# Nanobody substitutions at a HEPN domain interface

The site on this target, a SAV-6107-like HEPN domain-containing protein from unclassified Candidatus Rokubacteria, posed a mixed chemical problem. A binder had to satisfy the backbone hydrogen-bonding groups of a strand while covering a helical surface where hydrophobic and acidic side chains lay together. All structures were generated by a model, and their binding effects were computed rather than measured.

Target sequence: MRDRLRVVDRSLKDATVTAISDDLRFQTAYEAALQLATIVLAAAGYRSTAQRGHHWVAFEALAEILGPDHREVADYLQQAKDKRHRSHYDAVGEIAESEVKELVVEVRKLKSTVLGWLRQRYPRLAP

Starting nanobody (VHH): QVQLQESGGGLVQPGGSLRLSCAASGTVFSINVLGWYRQAPGKERELVASISHDGGALYAESVEGRFTISRDNVKNTLYLQMNSLKPEDTAMYYCRDWRTGSWGQGTQVTVSS

Backbone model:
């Protein structure tokens, strides 16, 4: 649990490094979001498969496990997943810097939500 | 309006198997997550397994390796194959469409010697 959170913090910091492409910054912030969703699943006692749809179901599960108030961030992360997928097949430079900044902000908010939820529901797992 | 109808529950000995089905009708979204939940007497309803439209699945750790969720998108039917059943699997089992929030009526699974 703590090691996953350290990876989240490192990924969020790395996503602010302007010396690398915006596509790579976006992918790095996206991986932090996926790690946060994985933390929620693991803490609640669930495991995902390694099949194609596991990112999709992990983000959908945020609203199911954290509650319906988190539907909007789950939907936003599904859109980010689609942008990351297209970036792998399209020309470099399709991700705007404003999209990177927005994702970093949203993932930082999600981190705060997950930490608060861990402290309340699973205090032994919280840092 | 999605309507969900579970079937396939019953009484089985420990170590046995059952296959649950959930037929979905009405407005069925092509991009949905379908899930199986269970509720034992005196306990809260809990997610057992879920599967997305493209096959991504979640399992509760308590059933991983014993239960398999699958779906037939042509028939709009969700399945739960339950192997190596234990007395603690005894519960009313429900299916749910996460997009609409709809629930089925449930099917009872009882595992006793």
């Amino acid at each position: 649990m703590r090691d996953r959170l350290r990876v989240v913090d490192r990924s969020l910091k790395d996503a602010t490094v302007t010396a690398i492409s915006d596509d790579l910054r976006f992918q790095t912030a996206y991986e932090a979001a996926l790690q946060l969703a994985t933390i929620v699943l693991a803490a609640a006692g669930y495991r995902s498969t390694a099949q194609r749809g596991h990112h999709w179901v992990a983000f959908e599960a945020l609203a199911e496990i954290l509650g319906p108030d988190h539907r909007e961030v789950a939907d936003y992360l599904q859109q980010a997943k689609d942008k990351r997928h297209r970036s792998h097949y399209d020309a470099v430079g399709e991700i705007a810097e404003s999209e990177v900044k927005e994702l970093v902000v949203e993932v930082r908010k999600l981190k705060s939500t997950v930490l608060g939820w861990l402290r309340q529901r699973y205090p032994r797992l919280a840092p | 309006q999605v309507q969900l109808q579970e079937s396939g529950g019953g009484l089985v000995q420990p170590g046995g198997s059952l296959r649950l089905s959930c037929a979905a009708s009405g407005t069925v979204f092509s991009i949905n997550v379908l899930g199986w939940y269970r509720q034992a007497p005196g306990k809260e309803r809990e997610l057992v397994a879920s599967i997305s439209h493209d096959g991504g699945a979640l399992y509760a750790e308590s059933v991983e390796g014993r239960f398999t969720i699958s779906r037939d998108n042509v028939k709009n039917t969700l399945y739960l194959q339950m192997n190596s059943l234990k007395p603690e699997d005894t519960a009313m089992y429900y299916c749910r469409d996460w997009r609409t929030g709809s629930w089925g009526q449930g099917t009872q699974v009882t595992v006793s010697s």

Numbering is sequential along each chain and follows no antibody scheme. At the start, the binder's CDR2 and adjoining framework ran along target residues Gly45 to Thr49, while side chains from all three CDRs met the helix bearing target Trp56, Glu60 and Glu64. Each variant was made from the best design so far.

Variant 1. G56E replaced a CDR2 glycine that lay just within reach of target Thr49, Gly53, His54 and Val57. The variant ranked worse than the starting design and was dropped. The glutamate rested against target Ala50 instead, which suggests that a side chain was hard to fit where the glycine had been.

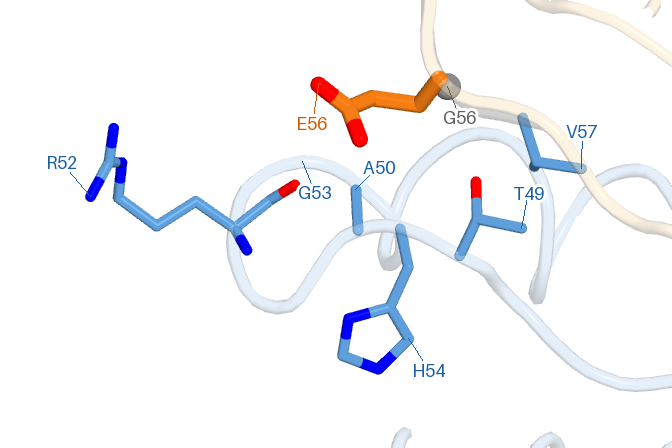
G56E near target Thr49, Ala50 and Gly53, with the old residue in gray, the new one in orange and target residues in blue. Throughout, dashed lines are the polar contacts of just the one model drawn; a bond that most other predictions lack is treated as absent in the text.

Variant 2. F29S+D54N+G101R changed one residue in each CDR. Binder Asp54 had grazed target Gly53, while Phe29 and Gly101 had no lasting contacts. Predicted affinity increased, and all three substitutions were carried forward. Arg101 packed against target Pro68, Asn54 brushed target Arg52 and Gly53, and Ser29 stayed unengaged. Binder Ile31 and Arg96 also gained packing with target Trp56 and Glu64, respectively. The added contacts may have helped, but no single substitution could be credited.

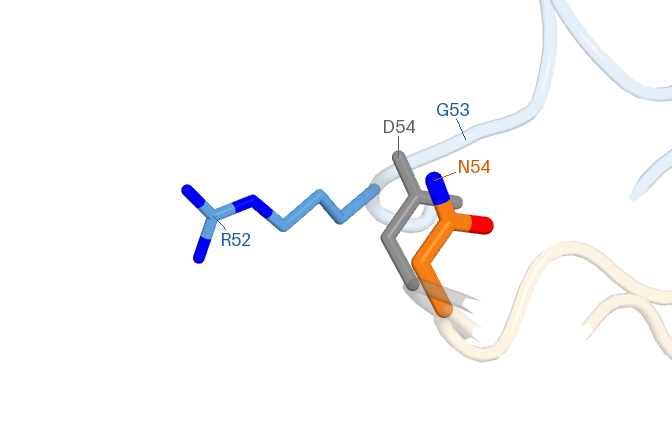
D54N beside target Arg52 and Gly53.

Variant 3. S52M lengthened a CDR2 side chain that sat against target Trp56. It was predicted to destabilize the complex greatly. The methionine reached target Gly53, Trp56 and Val57, but binder Val33 lost target Glu60, binder His53 lost Trp56, and a backbone hydrogen bond between binder Gly56 and target Arg52 disappeared. The extra bulk probably made its contacts at its neighbours' expense.

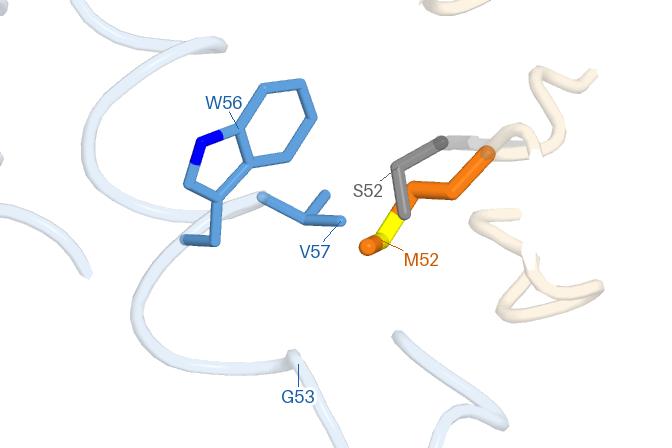
S52M with target Gly53, Trp56 and Val57.

Variant 4. S50D+Y59H altered two CDR2 residues. Ser50 had lightly touched target Val57, and Tyr59 had lain on target Thr49 while pairing its backbone with that of target Arg47. The variant scored far below the best design so far. His59 kept the backbone bond but lost the packing, and Asp50 remained near Val57. Both the smaller ring and a charge beside a hydrophobic residue were plausible costs.

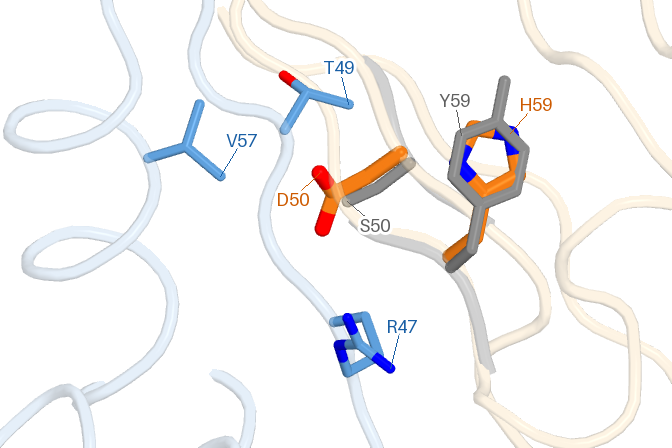
Y59H and S50D with target Arg47, Thr49 and Val57.

Variant 5. Y59W exchanged the same tyrosine, whose packing partner was target Thr49, for tryptophan. This was expected to be a stronger binder and became the best design so far. Trp59 preserved the backbone bond and spread over target Arg47, Ser48 and Thr49. Broader coverage of the strand apparently outweighed the loss of the bond between binder Gly56 and target Arg52.

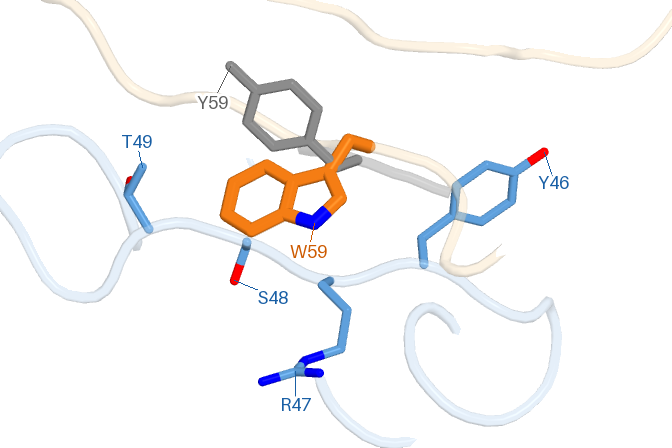
Y59W alongside target Tyr46, Arg47, Ser48 and Thr49.

Variant 6. V33D put an acid in CDR1, where valine had contacted target Trp56 and Glu60. Predicted affinity decreased. The aspartate kept only Trp56, the binder shifted on the target, and binder Ile31, Ser52 and His53 all lost their packing with that tryptophan. Repulsion between the new carboxylate and Glu60 was a likely cause.

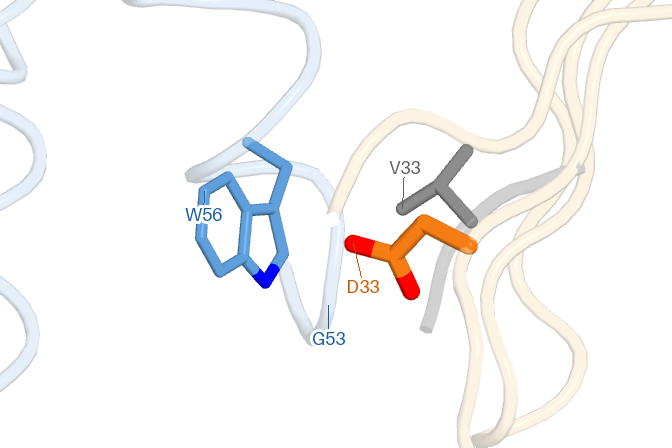
V33D near target Gly53 and Trp56, with the old binder laid onto the new pose.

Variant 7. G55Y+R99N replaced a CDR2 glycine that skimmed target Thr49 and Arg52, and a CDR3 arginine that formed salt bridges with target Glu60 and Asp75 near the like-charged target Arg71. The pair ranked worse. Tyr55 only brushed Thr49, and Asn99 had no stable partner. Binder Ile31, Val33 and His53 lost helix contacts, although Asn32 and Leu58 gained packing. The tyrosine seemed to offer little in return for the missing salt bridges.

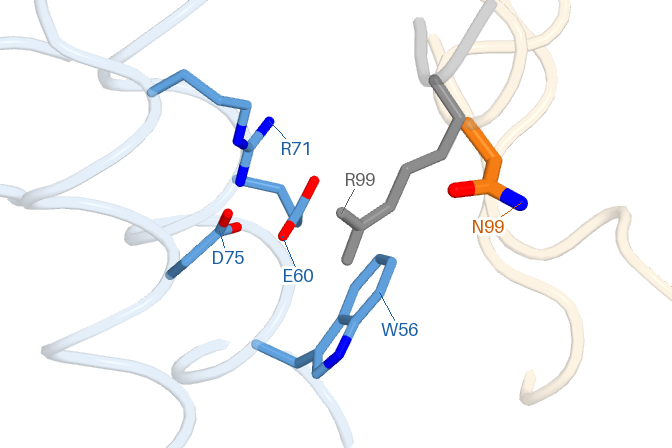
R99N with target Trp56, Glu60, Arg71 and Asp75.

Variant 8. N32I+N54E+R99N changed the same salt-bridging arginine along with two binder asparagines. Both had been at the edge of target Trp56, and Asn54 was also near target Arg52 and Gly53. The result scored below the best design so far. Ile32 packed onto Trp56 as binder Ile31 came off it, Glu54 hardly reached Gly53, and Asn99 again found no partner. Trading one hydrophobic contact for another probably did not offset the lost charge pairing.

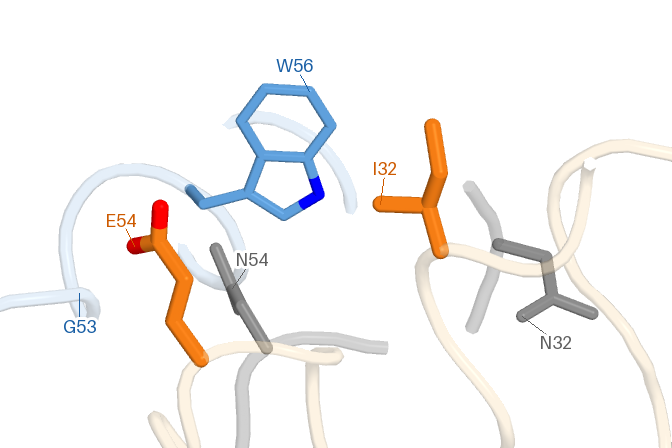
N54E and N32I near target Gly53 and Trp56.

Variant 9. V33T+W98F replaced the CDR1 valine on target Trp56 and Glu60, and the CDR3 tryptophan on target Glu60, Ala61 and Glu64. The substitutions were predicted to stabilize the complex, and both were kept. Thr33 formed hydrogen bonds to Trp56 and Glu60, while Phe98 packed only against target Glu64. Binder Leu58 traded target Ser48 for Tyr46, and binder Ser52 eased off Trp56. A hydroxyl on a valine-sized residue plausibly suited this partly polar patch, though its effect was not isolated.

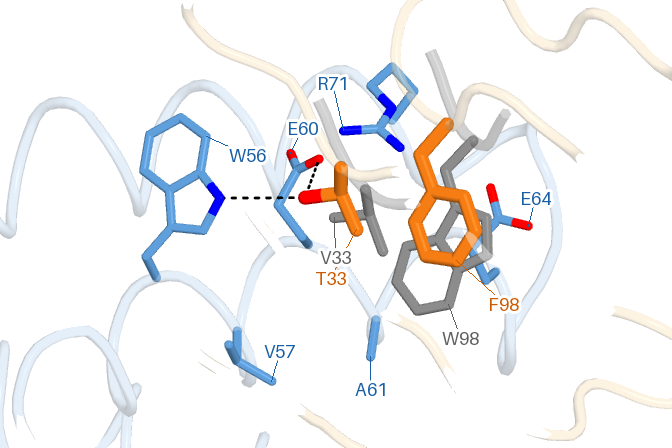
W98F and V33T facing target Trp56, Glu60, Ala61 and Glu64.

Variant 10. L58W enlarged the CDR2 leucine seated among target Leu41, Tyr46 and Val57. Predicted affinity decreased sharply. The tryptophan retained those partners and added target Ser48, so the contacts alone did not explain the result. The rigid ring may have been too large for this hydrophobic recess.

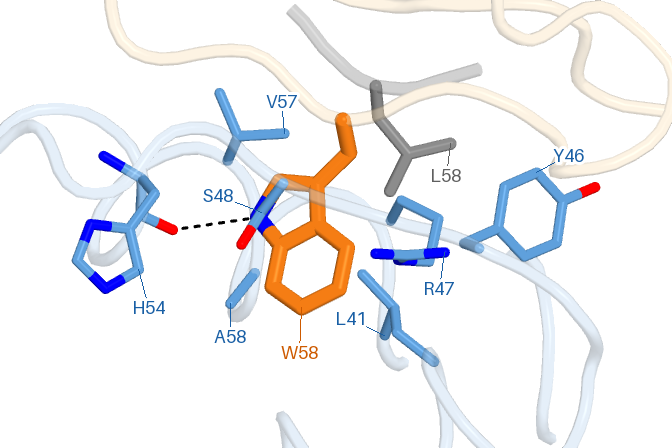
L58W among target Leu41, Tyr46, Ser48 and Val57.

Variant 11. A57L+L58Y+R101K changed that leucine, the adjacent alanine whose backbone bonded to target Thr49, and a CDR3 arginine by then only loosely touching target Pro68 and Arg71. This variant ranked far worse. Leu57 added packing on Thr49, Tyr58 exchanged target Tyr46 for Ser48 and His54, and Lys101 sat near the positive Arg71. The binder moved, and its Thr33 lost both hydrogen bonds. Crowding at position 58 would fit variant 10 too, though charge repulsion may have contributed.

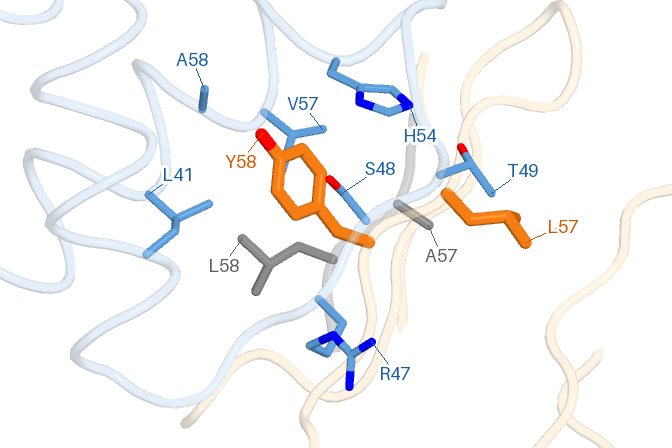
L58Y and A57L with target Leu41, Ser48, Thr49, His54 and Val57.

Variant 12. T33M+F98R removed the threonine bonded to target Trp56 and Glu60 and the phenylalanine resting on target Glu64. The design was expected to be a much weaker binder. Met33 lay against target Trp56, Val57 and Glu60, while Arg98 formed salt bridges with target Glu60 and Asp75 but approached target Arg71. That repulsion, the missing hydrogen bonds and binder Ile31's departure from Trp56 may together have outweighed the new contacts.

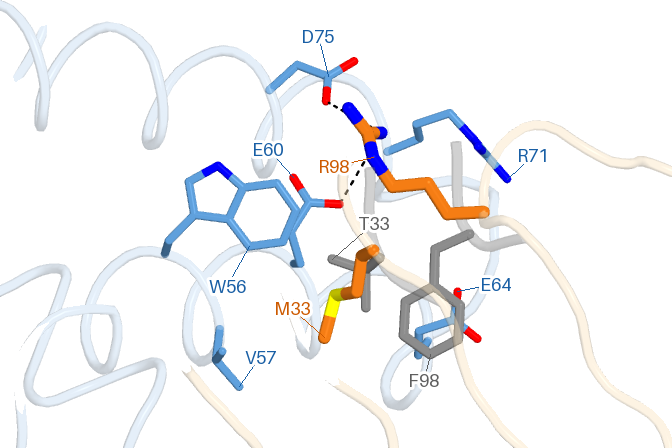
F98R and T33M with target Trp56, Glu60, Arg71 and Asp75.

Variant 13. W59Y+R96N+F98R altered the tryptophan covering target Arg47 to Thr49 and two CDR3 residues on target Glu64, of which Arg96 supplied a salt bridge. It scored far below the best design so far. Tyr59 packed only on Thr49, Asn96 disengaged, and binder Thr33 lost its hydrogen bonds. Arg98 took over the salt bridge, which apparently could not compensate for losses across the interface.

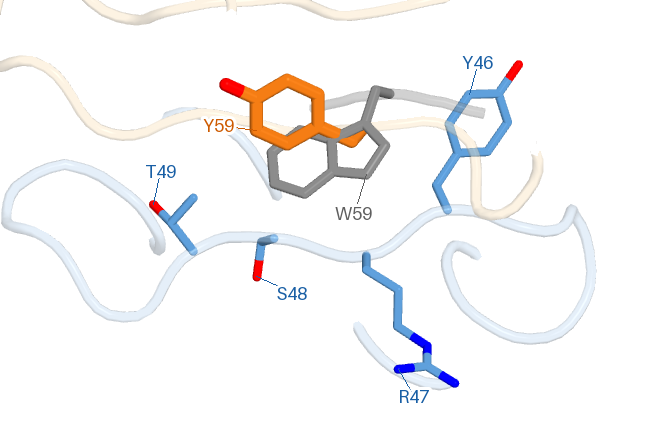
W59Y beside target Tyr46, Arg47, Ser48 and Thr49.

Variant 14. N54H+A57R changed two CDR2 residues, an asparagine at the fringe of target Gly53 and Trp56 and the alanine bonded to target Thr49. Predicted affinity was essentially unchanged, and the pair was not adopted. His54 gained packing on Trp56, while Arg57 kept the backbone pairing with Thr49 but lost the other hydrogen bond to it. The effects may have been small or may have cancelled.

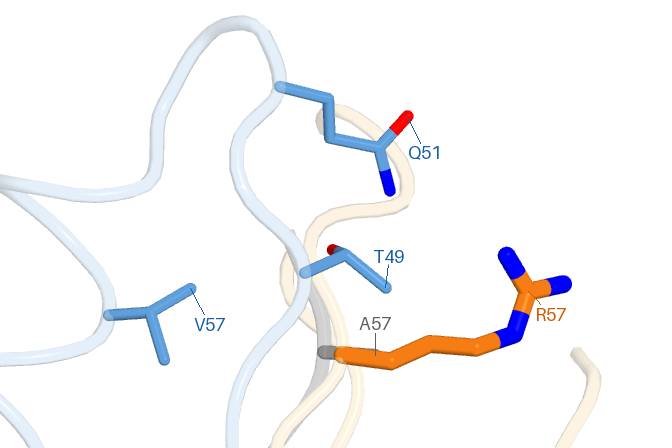
A57R near target Thr49, Gln51 and Val57.

Variant 15. F98W+R99M restored tryptophan where phenylalanine met target Glu64, and replaced an arginine that by then only skirted target Trp56 and Glu60. The combination was predicted to destabilize the complex. Trp98 again covered target Glu60, Ala61 and Glu64, and Met99 made little contact. However, binder Thr33 lost its bond to Glu60, and binder Leu58 came off target Leu41. The larger ring may have disturbed the fit, but removing a positive charge near Glu60 could also have mattered.

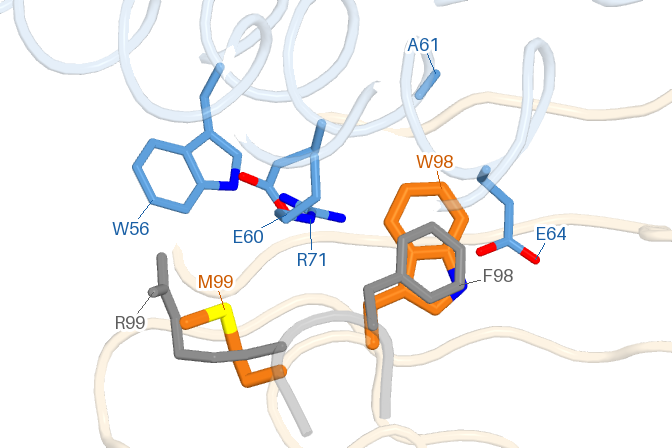
F98W and R99M with target Trp56, Glu60, Ala61 and Glu64.

Variant 16. G55S added a small side chain at a CDR2 position that had no persistent target contact. The variant ranked about level with the best design so far, which was retained. The serine only grazed target Thr49, consistent with a position at the rim of the interface.

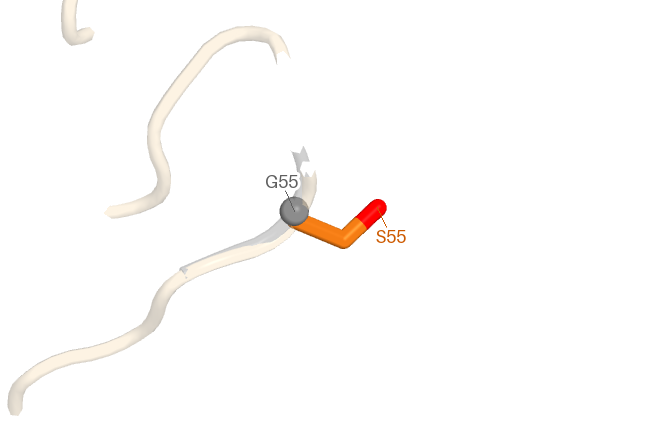
G55S, with no target residue close enough to be drawn.

Variant 17. H53N+F98H replaced the CDR2 histidine on target Trp56 and the CDR3 phenylalanine on target Glu64. A weaker binder was predicted. Asn53 made no lasting contact, His98 scarcely reached target Glu60 and Glu64, and binder Arg96 came close to the like-charged target Arg71. Reduced ring packing at both positions was the simplest explanation.

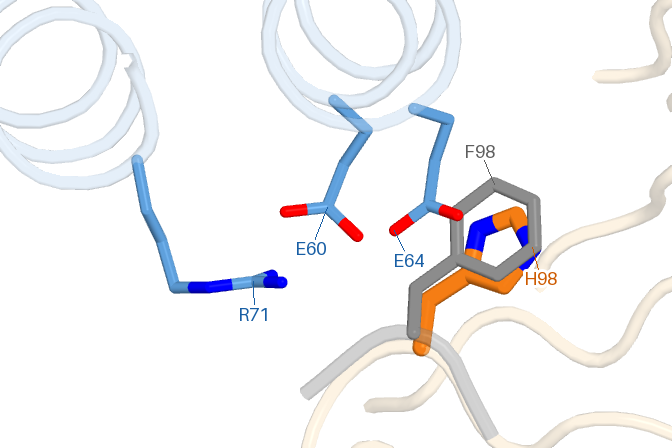
F98H near target Glu60, Glu64 and Arg71.

Variant 18. T33H+S52M+G56Q enlarged three binder residues. Thr33 had bonded to target Trp56 and Glu60, while Ser52 and Gly56 had made only glancing contacts, including with target Val57. Predicted affinity decreased steeply. His33 packed against the threonine's partners without hydrogen bonding, Met52 met Trp56, and Gln56 met target Gly53. Binder Ile31 and His53 lost their hold on Trp56. Together with variants 1 and 3, this suggested little spare room here.

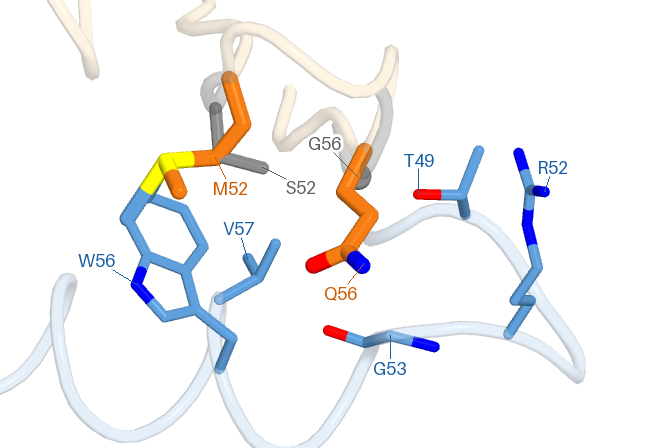
G56Q and S52M with target Gly53, Trp56 and Val57.

Variant 19. W59Y alone returned tyrosine to the position where tryptophan covered target Arg47, Ser48 and Thr49. It scored below the best design so far. The backbone bond to Arg47 survived, but the residue's packing shrank to Thr49. This mirrored variant 5 and supported the inference that the larger ring itself was useful.

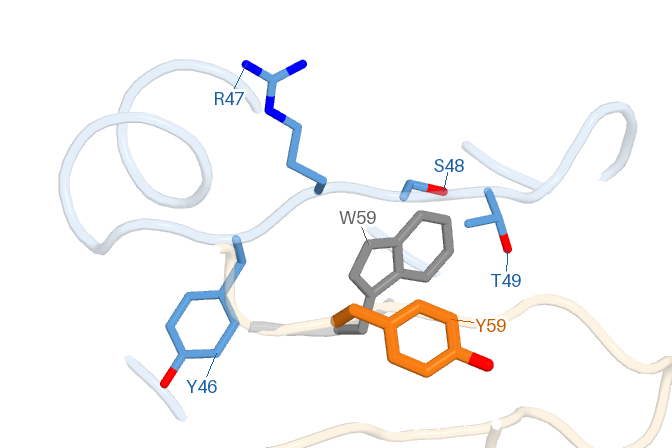
W59Y against target Arg47, Ser48 and Thr49.

The best design overall was variant 9, which carried F29S+V33T+D54N+Y59W+W98F+G101R. It ranked far better than the starting nanobody, and its interface was modelled with confidence.

Final sequence: QVQLQESGGGLVQPGGSLRLSCAASGTVSSINTLGWYRQAPGKERELVASISHNGGALWAESVEGRFTISRDNVKNTLYLQMNSLKPEDTAMYYCRDFRTRSWGQGTQVTVSS

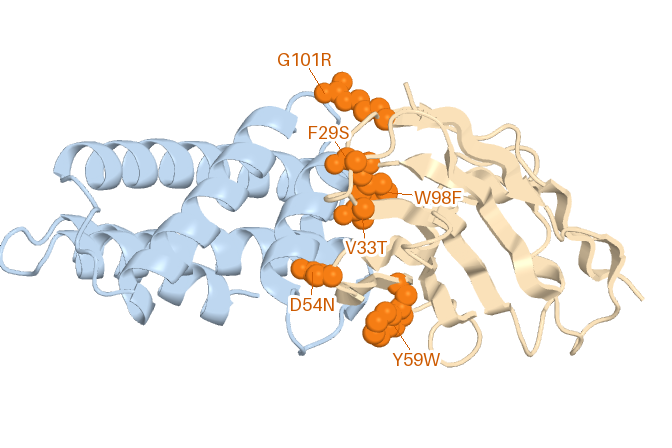
The final complex, with the target in pale blue, the binder in pale orange and the side chains that differ from the start as orange spheres.

Along the target's strand, the predictions favored a binder that paired the backbones of its residues 57, 59 and 61 with target Thr49, Arg47 and Gly45. Tryptophan was preferred at binder position 59, where a broad ring could cover the strand, and leucine at 58, against target Leu41, Tyr46 and Val57. The framework contacts were never varied: binder Leu47 and Ala60 lay on target Tyr46, binder Glu61 and Glu64 paired with target Arg47, and binder Tyr37 bonded to target Glu64.

On the helix, the favored design placed Ile31 and His53 against target Trp56, with a small hydrogen-bonding threonine at 33 between Trp56 and target Glu60. Its Arg96 and Phe98 met target Glu64 with a positive charge and a medium-sized ring, although the evidence for these choices came from combined substitutions. The predictions disfavored long side chains at binder positions 52 and 56, aromatic rings at 58, and an acid at 33 and possibly at 50. Added bulk or new salt bridges generally did not improve the ranking when existing contacts around target Trp56 and Glu60 were lost with them.